User: The target is a bacterial FCP1 homology domain-containing protein.

Target sequence: MRISFDLDDTLFVSEEKFKVEAPLRFPFCAIYKERLRLGTIALMKALREQGMELWVYTTSFRSEQYIRGLFRCYGIKFDNIVNGARHAREVQAGHTEAMPSKYPSKYRIDLHIDDDRSVAENGRTYGFHVWIVGGQDDNWTDHILKEIERIRKNGAS

Starting minibinder: GSPFTDADYERMYNSPEARRMFREAYGQNPDTSPNFREFLVKFFAFLMADTEEEFDRGFDETAAFLDELEAARAARQ

This is the structural model for those sequences.
């Protein structure tokens, strides 16, 4: 399965409002300011162990090198990254109508993880599957793993 | 391309703040230890990388060096 993750308010959270992974050591903490929601490292390791393909899908214009470097410091490698620039070039370009802010099915993404319910609404309209993570859900990684297993069982049938 | 340049290296090498952070993180005085310069050389090889191979190598070398600094600090305690 191919699983994509939003960044801001999904994996990148404020430590004032969320439990977060241990800070990066110096000097990496000086260039990568974002904090990871607690459980991110364990989730990505579990998904890799299950043979999942891991993608970033973000509307932000952070470069792929920036995103890759930040996650490399946490021991996380993504197979691919769709940022705002790539989305504009590959999804919105050539359309006169406004395309959805994320279009995971264009990239054959089986499940997209996001915090923004409008992305899930677009999933119903454009035919892609979105899982919404709650800001108060301390079991958010277990819920994602359960949803992936549900999809695998349904796809196997 | 990397947005980081040799001028950025010189600025960090001469930065009292960067030297203080290094001393606080690794327990070594950058004025008497050669490890601050070696740290910056490795870190800027990572920051200034142009290819994925250079990026991965630069990260691995920097991380390994930081592991050595942490181990050296732990051994002094």
């Amino acid at each position: 399965m191919r699983i994509s993750f939003d960044l801001d308010d999904t994996l990148f959270v404020s430590e004032e409002k969320f439990k977060v992974e241990a800070p990066l050591r110096f000097p990496f903490c000086a260039i990568y300011k974002e904090r990871l929601r607690l459980g991110t490292i364990a989730l990505m390791k579990a998904l890799r162990e299950q043979g999942m393909e891991l993608w970033v899908y973000t509307t932000s214009f952070r470069s792929e090198q920036y995103i890759r470097g930040l996650f490399r410091c946490y021991g996380i490698k993504f197979d691919n990254i769709v940022n705002g620039a790539r989305h504009a070039r590959e999804v919105q370009a050539g359309h006169t109508e406004a395309m959805p802010s994320k279009y995971p099915s264009k990239y054959r993404i089986d499940l997209h993880i996001d915090d923004d319910r409008s992305v899930a609404e677009n999933g119903r309209t454009y035919g892609f599957h979105v899982w919404i993570v709650g800001g108060q859900d301390d079991n958010w990684t277990d819920h994602i793993l359960k949803e992936i297993e549900r999809i695998r069982k349904n796809g196997a049938s | 391309g990397s947005p980081f340049t040799d001028a950025d290296y010189e600025r960090m090498y001469n930065s009292p703040e960067a030297r203080r952070m290094f001393r606080e993180a690794y327990g070594q005085n950058p004025d008497t230890s050669p490890n601050f310069r070696e740290f910056l050389v490795k870190f800027f090889a990572f920051l200034m990388a142009d290819t994925e191979e250079e990026f991965d190598r630069g990260f691995d070398e920097t991380a390994a060096f930081l592991d050595e600094l942490e181990a050296a600090r732990a051994a002094r305690q």

Advisor: All structures and binding effects here are computed, with nothing measured in an assay.

User: The first step edits the binder with D56N/E70R. Any binding penalty?

Advisor: Yes, a predicted penalty. Binder D56 forms a salt bridge with target R72, whereas neutral N56 hydrogen-bonds and packs with it. E70R replaces a salt bridge to target R25 with two neighboring positive charges. Either lost charge pair could matter. The start remains the working design.

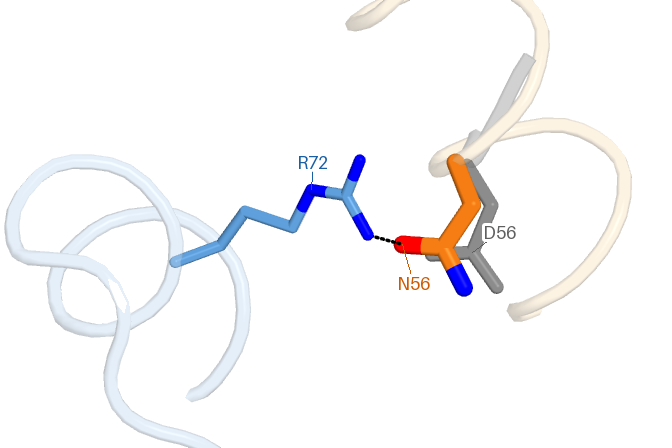
D56N beside target R72, with the old side chain gray, the new one orange and target residues blue. The close-ups each come from a single predicted structure, whose polar contacts are dashed; the discussion ignores those that don't recur across predictions.

User: What does L47F do to affinity for the target?

Advisor: It lowers predicted affinity, so L47 stays. The leucine only grazes target I31, and the ring just grazes I31 and Q65. Meanwhile, binder F43 loses target F28 and binder F46 loses target Y32, suggesting that the bulk disturbs neighboring packing.

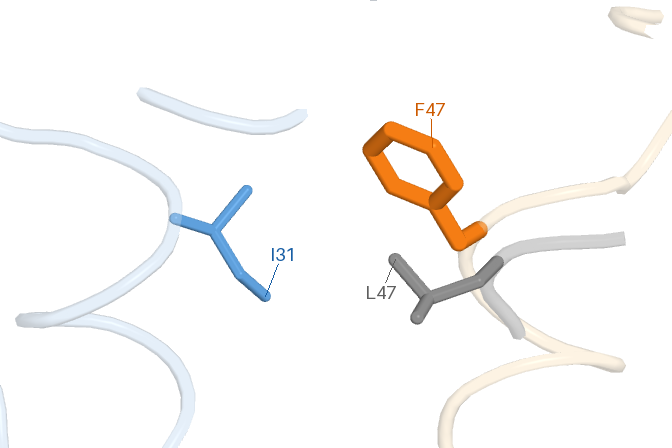
L47F beside target I31.

User: Is Y26S/F59E likely to make the binder stickier?

Advisor: No, it is predicted to be far less sticky, and is dropped. Binder Y26 originally hydrogen-bonds to the backbone of target F26, while binder F59 rests against target F28, R72 and C73. The variant cannot be placed reliably, so its contacts are unknown and neither edit can be singled out.

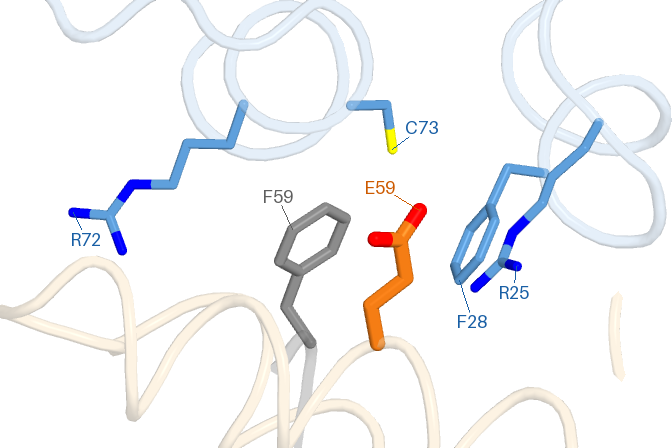
F59E with target R25, F28, R72 and C73.

User: Any binding penalty from F43R?

Advisor: Yes, a large predicted one, so F43 stays. Its ring lies against target P27, F28 and I31, while arginine keeps only P27. A charged side chain probably covers this greasy patch poorly.

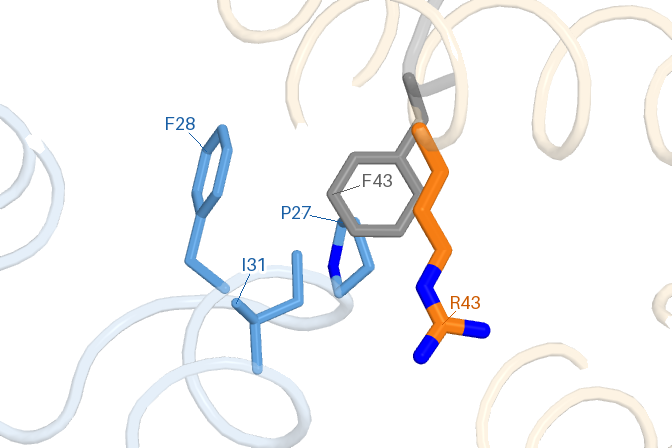
F43R with target P27, F28 and I31.

User: What does D56E do to affinity?

Advisor: It raises predicted affinity and joins the working design. Glutamate keeps the salt bridge to target R72 and also packs against it, plausibly thanks to its extra methylene. Binder P3, F4 and M12 also gain contacts with target S63, Y66 and F26, respectively.

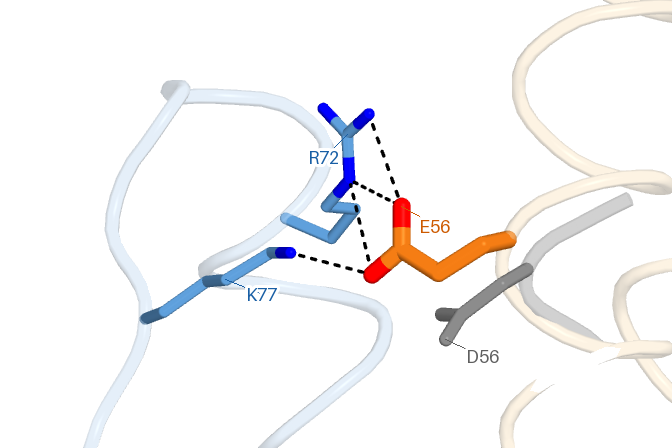
D56E with target R72 and K77.

User: Is F59L likely to make the binder stickier?

Advisor: No, far less sticky in the prediction, so F59 stays. Leucine still touches target F28 and R72 but misses C73, and the binder's N-terminus loses contacts too. The broad ring seems to fill this site better.

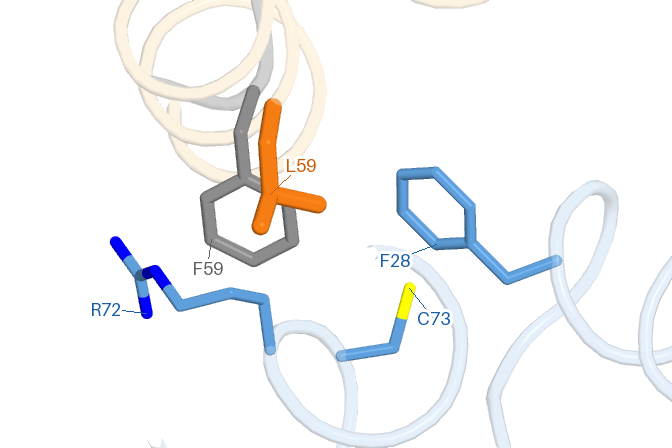
F59L with target F28, R72 and C73.

User: Does the next step, F39M/F55M, carry a binding penalty?

Advisor: None; it's a predicted bonus, and both edits join D56E in the working design. Binder M39 touches target F26 and P27, as the phenylalanine does. Binder position 55 keeps target R68 and G69 while trading R72 for Q65. Flexible, nonpolar methionine may fit these surfaces more easily, though the credit cannot be divided between the edits.

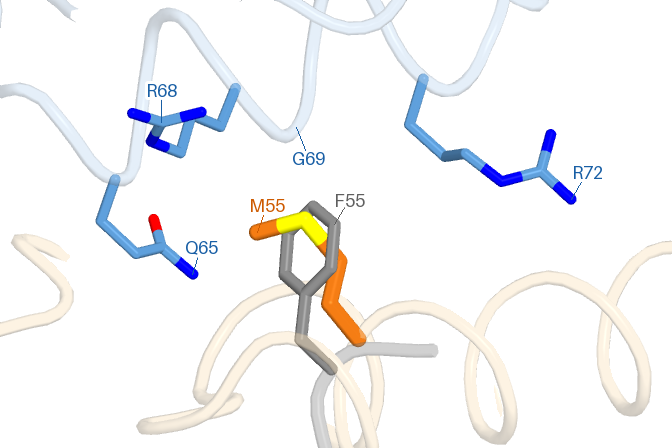
F55M with target Q65, R68, G69 and R72.

User: What does M48Q do to affinity?

Advisor: Nothing meaningful; predicted affinity holds steady, and M48 stays. Either side chain merely brushes target Q65, which may be why added polarity matters little.

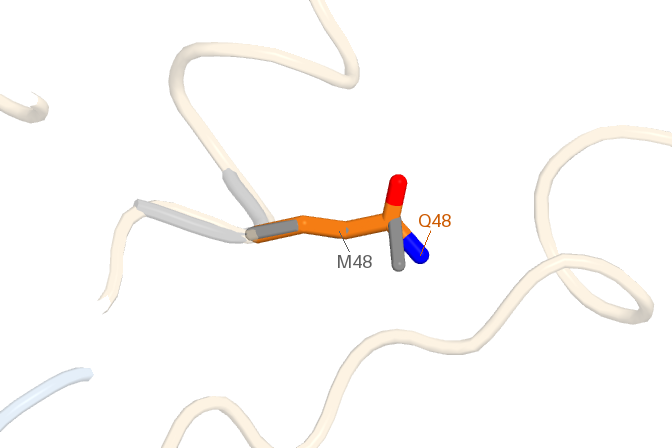
M48Q, with no target residue near enough to draw.

User: Is Y26I likely to make the binder stickier?

Advisor: No, binding is predicted to be about unchanged. Isoleucine gives up the tyrosine's packing on target F26 and its hydrogen bond to that backbone. Binder A25 picks up contact with F26, perhaps compensating. The working design keeps Y26.

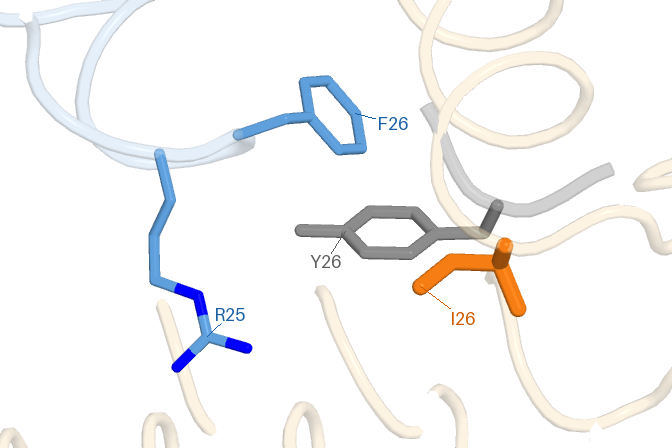
Y26I with target R25 and F26.

User: Any binding penalty from F22Q/F43I?

Advisor: Yes, a large predicted penalty, and the pair is dropped. Binder position 22 goes from packing against target F26 to skimming it. Binder I43 still reaches target P27, F28 and I31, though a smaller, branched side chain may cover them less well. This step alone cannot separate the edits.

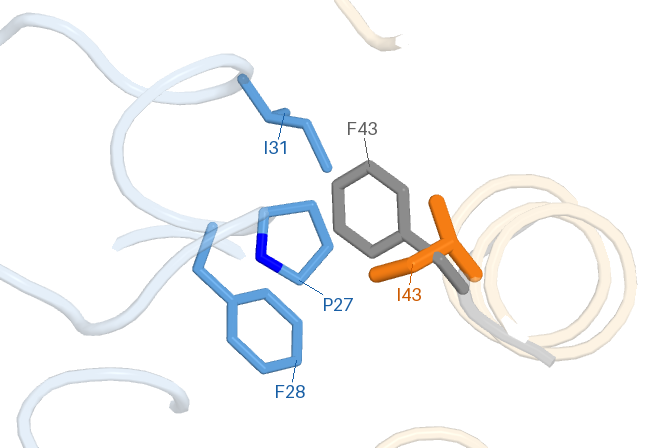
F43I with target P27, F28 and I31.

User: What does F22Y/R23E do to affinity?

Advisor: Computed affinity holds about steady, and neither edit is kept. Tyrosine preserves the aromatic contact with target F26. Binder position 23 has no lasting target contact with either charge, so the reversal probably goes unfelt.

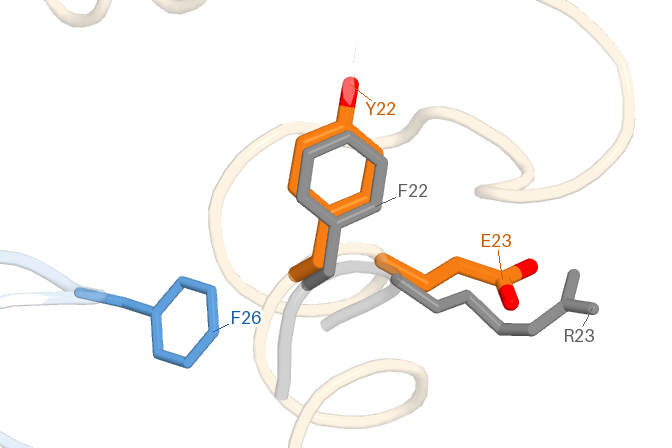
F22Y/R23E with target F26.

User: Is A18Y/F59V likely to make the binder stickier?

Advisor: No, it is expected to be less sticky, so the working design stands. Binder Y18 packs against target F26 and A30, where alanine only grazes F26. Binder V59 keeps target R72 and C73 but loses F28. Given F59L, the missing ring is the likelier cause.

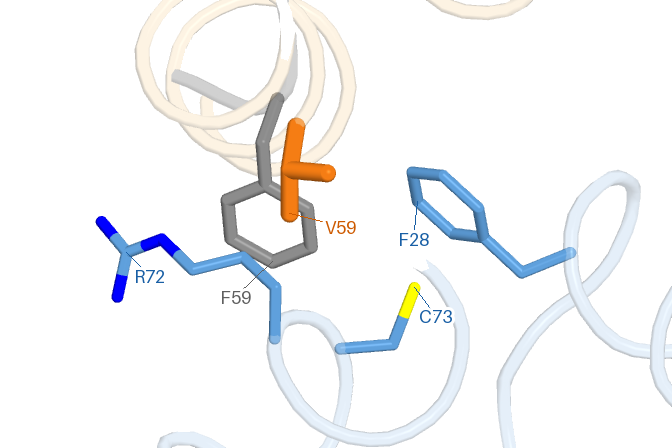
F59V with target F28, R72 and C73.

User: Any binding penalty from F22I?

Advisor: None predicted, and no bonus either, so F22 stays. Isoleucine touches target F26 more lightly than the ring does, but binder A18 gains contact there and may make up the difference.

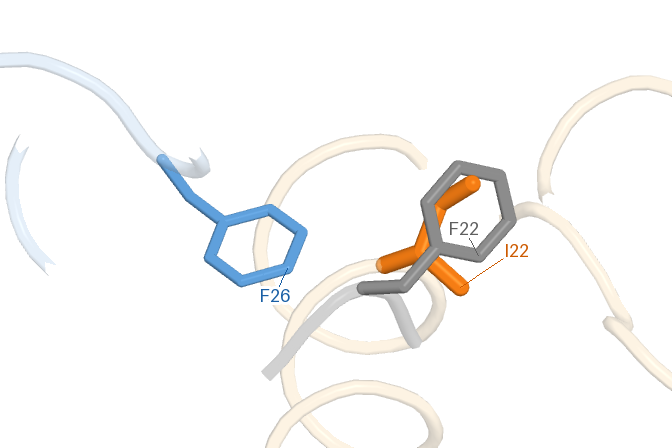
F22I beside target F26.

User: What does M55D do to affinity?

Advisor: It lowers modelled affinity, so M55 stays. Aspartate swaps packing against target Q65, R68 and G69 for salt bridges to R68 and R72, while binder E56 and D60 lose their own bridges to R72. The new acid appears to compete with its neighbors while sacrificing nonpolar contact.

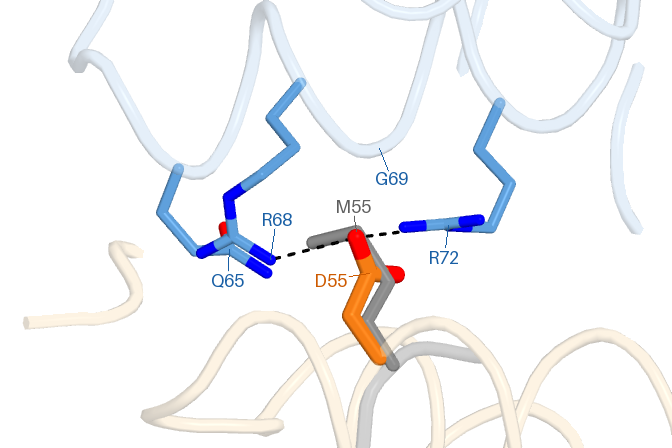
M55D with target Q65, R68, G69 and R72.

User: Is L66K likely to make the binder stickier?

Advisor: No, predicted binding is about the same, and L66 stays. Leucine touches target R25, P27 and F28, lysine keeps only F28, and binder D67 loses its salt bridge to target R25. Binder T62 gains target P27, but the contacts don't fully explain the tolerance.

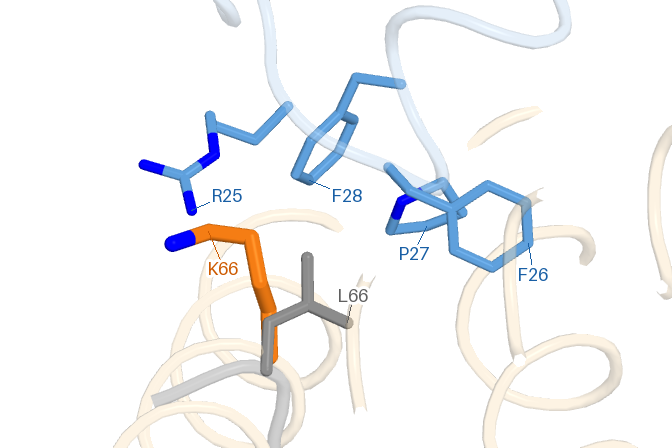
L66K with target R25, F26, P27 and F28.

User: Any binding penalty from D60E?

Advisor: Neither penalty nor bonus is predicted, so D60 stays. Its salt bridge to target R72 fades to a glancing contact with glutamate. A new bridge from binder E52 to target R68 may offset that.

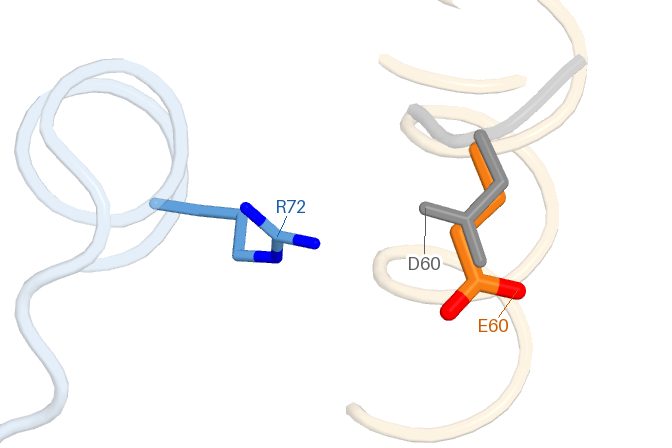
D60E beside target R72.

User: What does F22Q alone do to affinity?

Advisor: Nothing meaningful in the prediction, and it is not kept. Glutamine lies against target F26, as phenylalanine does. This points to F43I as the main source of the F22Q/F43I penalty.

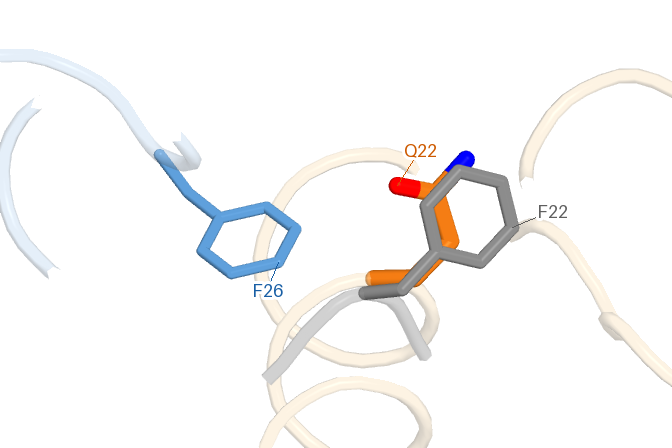
F22Q beside target F26.

User: Is E52Y/M55Y likely to make the binder stickier?

Advisor: No, it is predicted to be far less sticky, and is dropped. Binder Y52 forfeits the glutamate's salt bridge to target K77 and finds no stable partner. Binder Y55 hydrogen-bonds to the backbone of target R68 and touches G69 and R72, losing methionine's contact with Q65. Binder E56 also stops packing against R72. Lost charge pairing, crowding or both could be responsible.

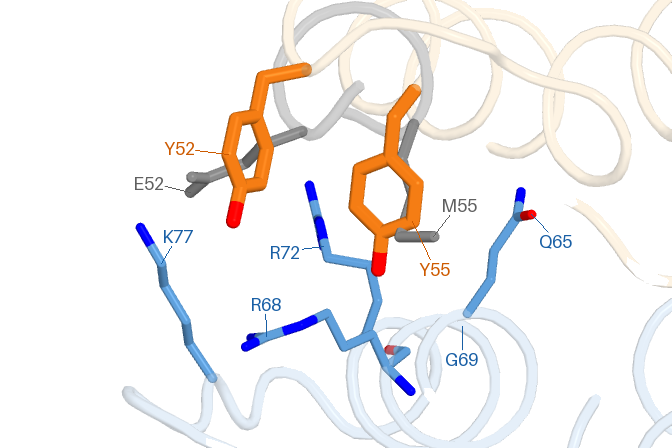
E52Y/M55Y with target Q65, R68, G69, R72 and K77.

User: Which design ranks best overall?

Advisor: The one carrying F39M/F55M/D56E. It is predicted to bind far better than the start, with a confidently modelled interface.

Final sequence: GSPFTDADYERMYNSPEARRMFREAYGQNPDTSPNFREMLVKFFAFLMADTEEEMERGFDETAAFLDELEAARAARQ

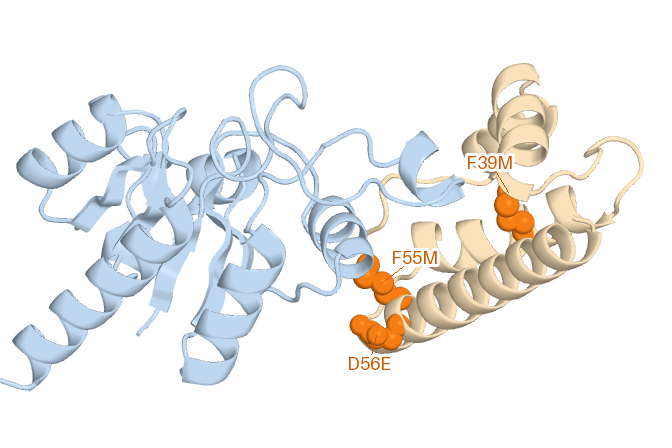
The final complex, with the target pale blue, the binder pale orange and side chains that differ from the start as orange spheres.

User: What does this target want from a binder?

Advisor: The predictions favor phenylalanine at binder position 43, covering target P27, F28 and I31, and at 59, spanning target F28, R72 and C73. Around that core, they favor methionines at binder 39 and 55, tried as a pair. Acids suit the target's basic residues: glutamate outranks aspartate at binder 56, facing target R72. Binder E70 and E52 pair with target R25 and K77, though neither is edited alone.

Binder positions 22, 23, 26, 48, 60 and 66 each tolerate at least one substitution without predicted gain. The predictions argue against smaller aliphatic or charged side chains at binder 43 and 59, phenylalanine at 47 and aspartate at 55. More tentatively, they disfavor tyrosines at binder 52 and 55, or an arginine at 70 facing target R25.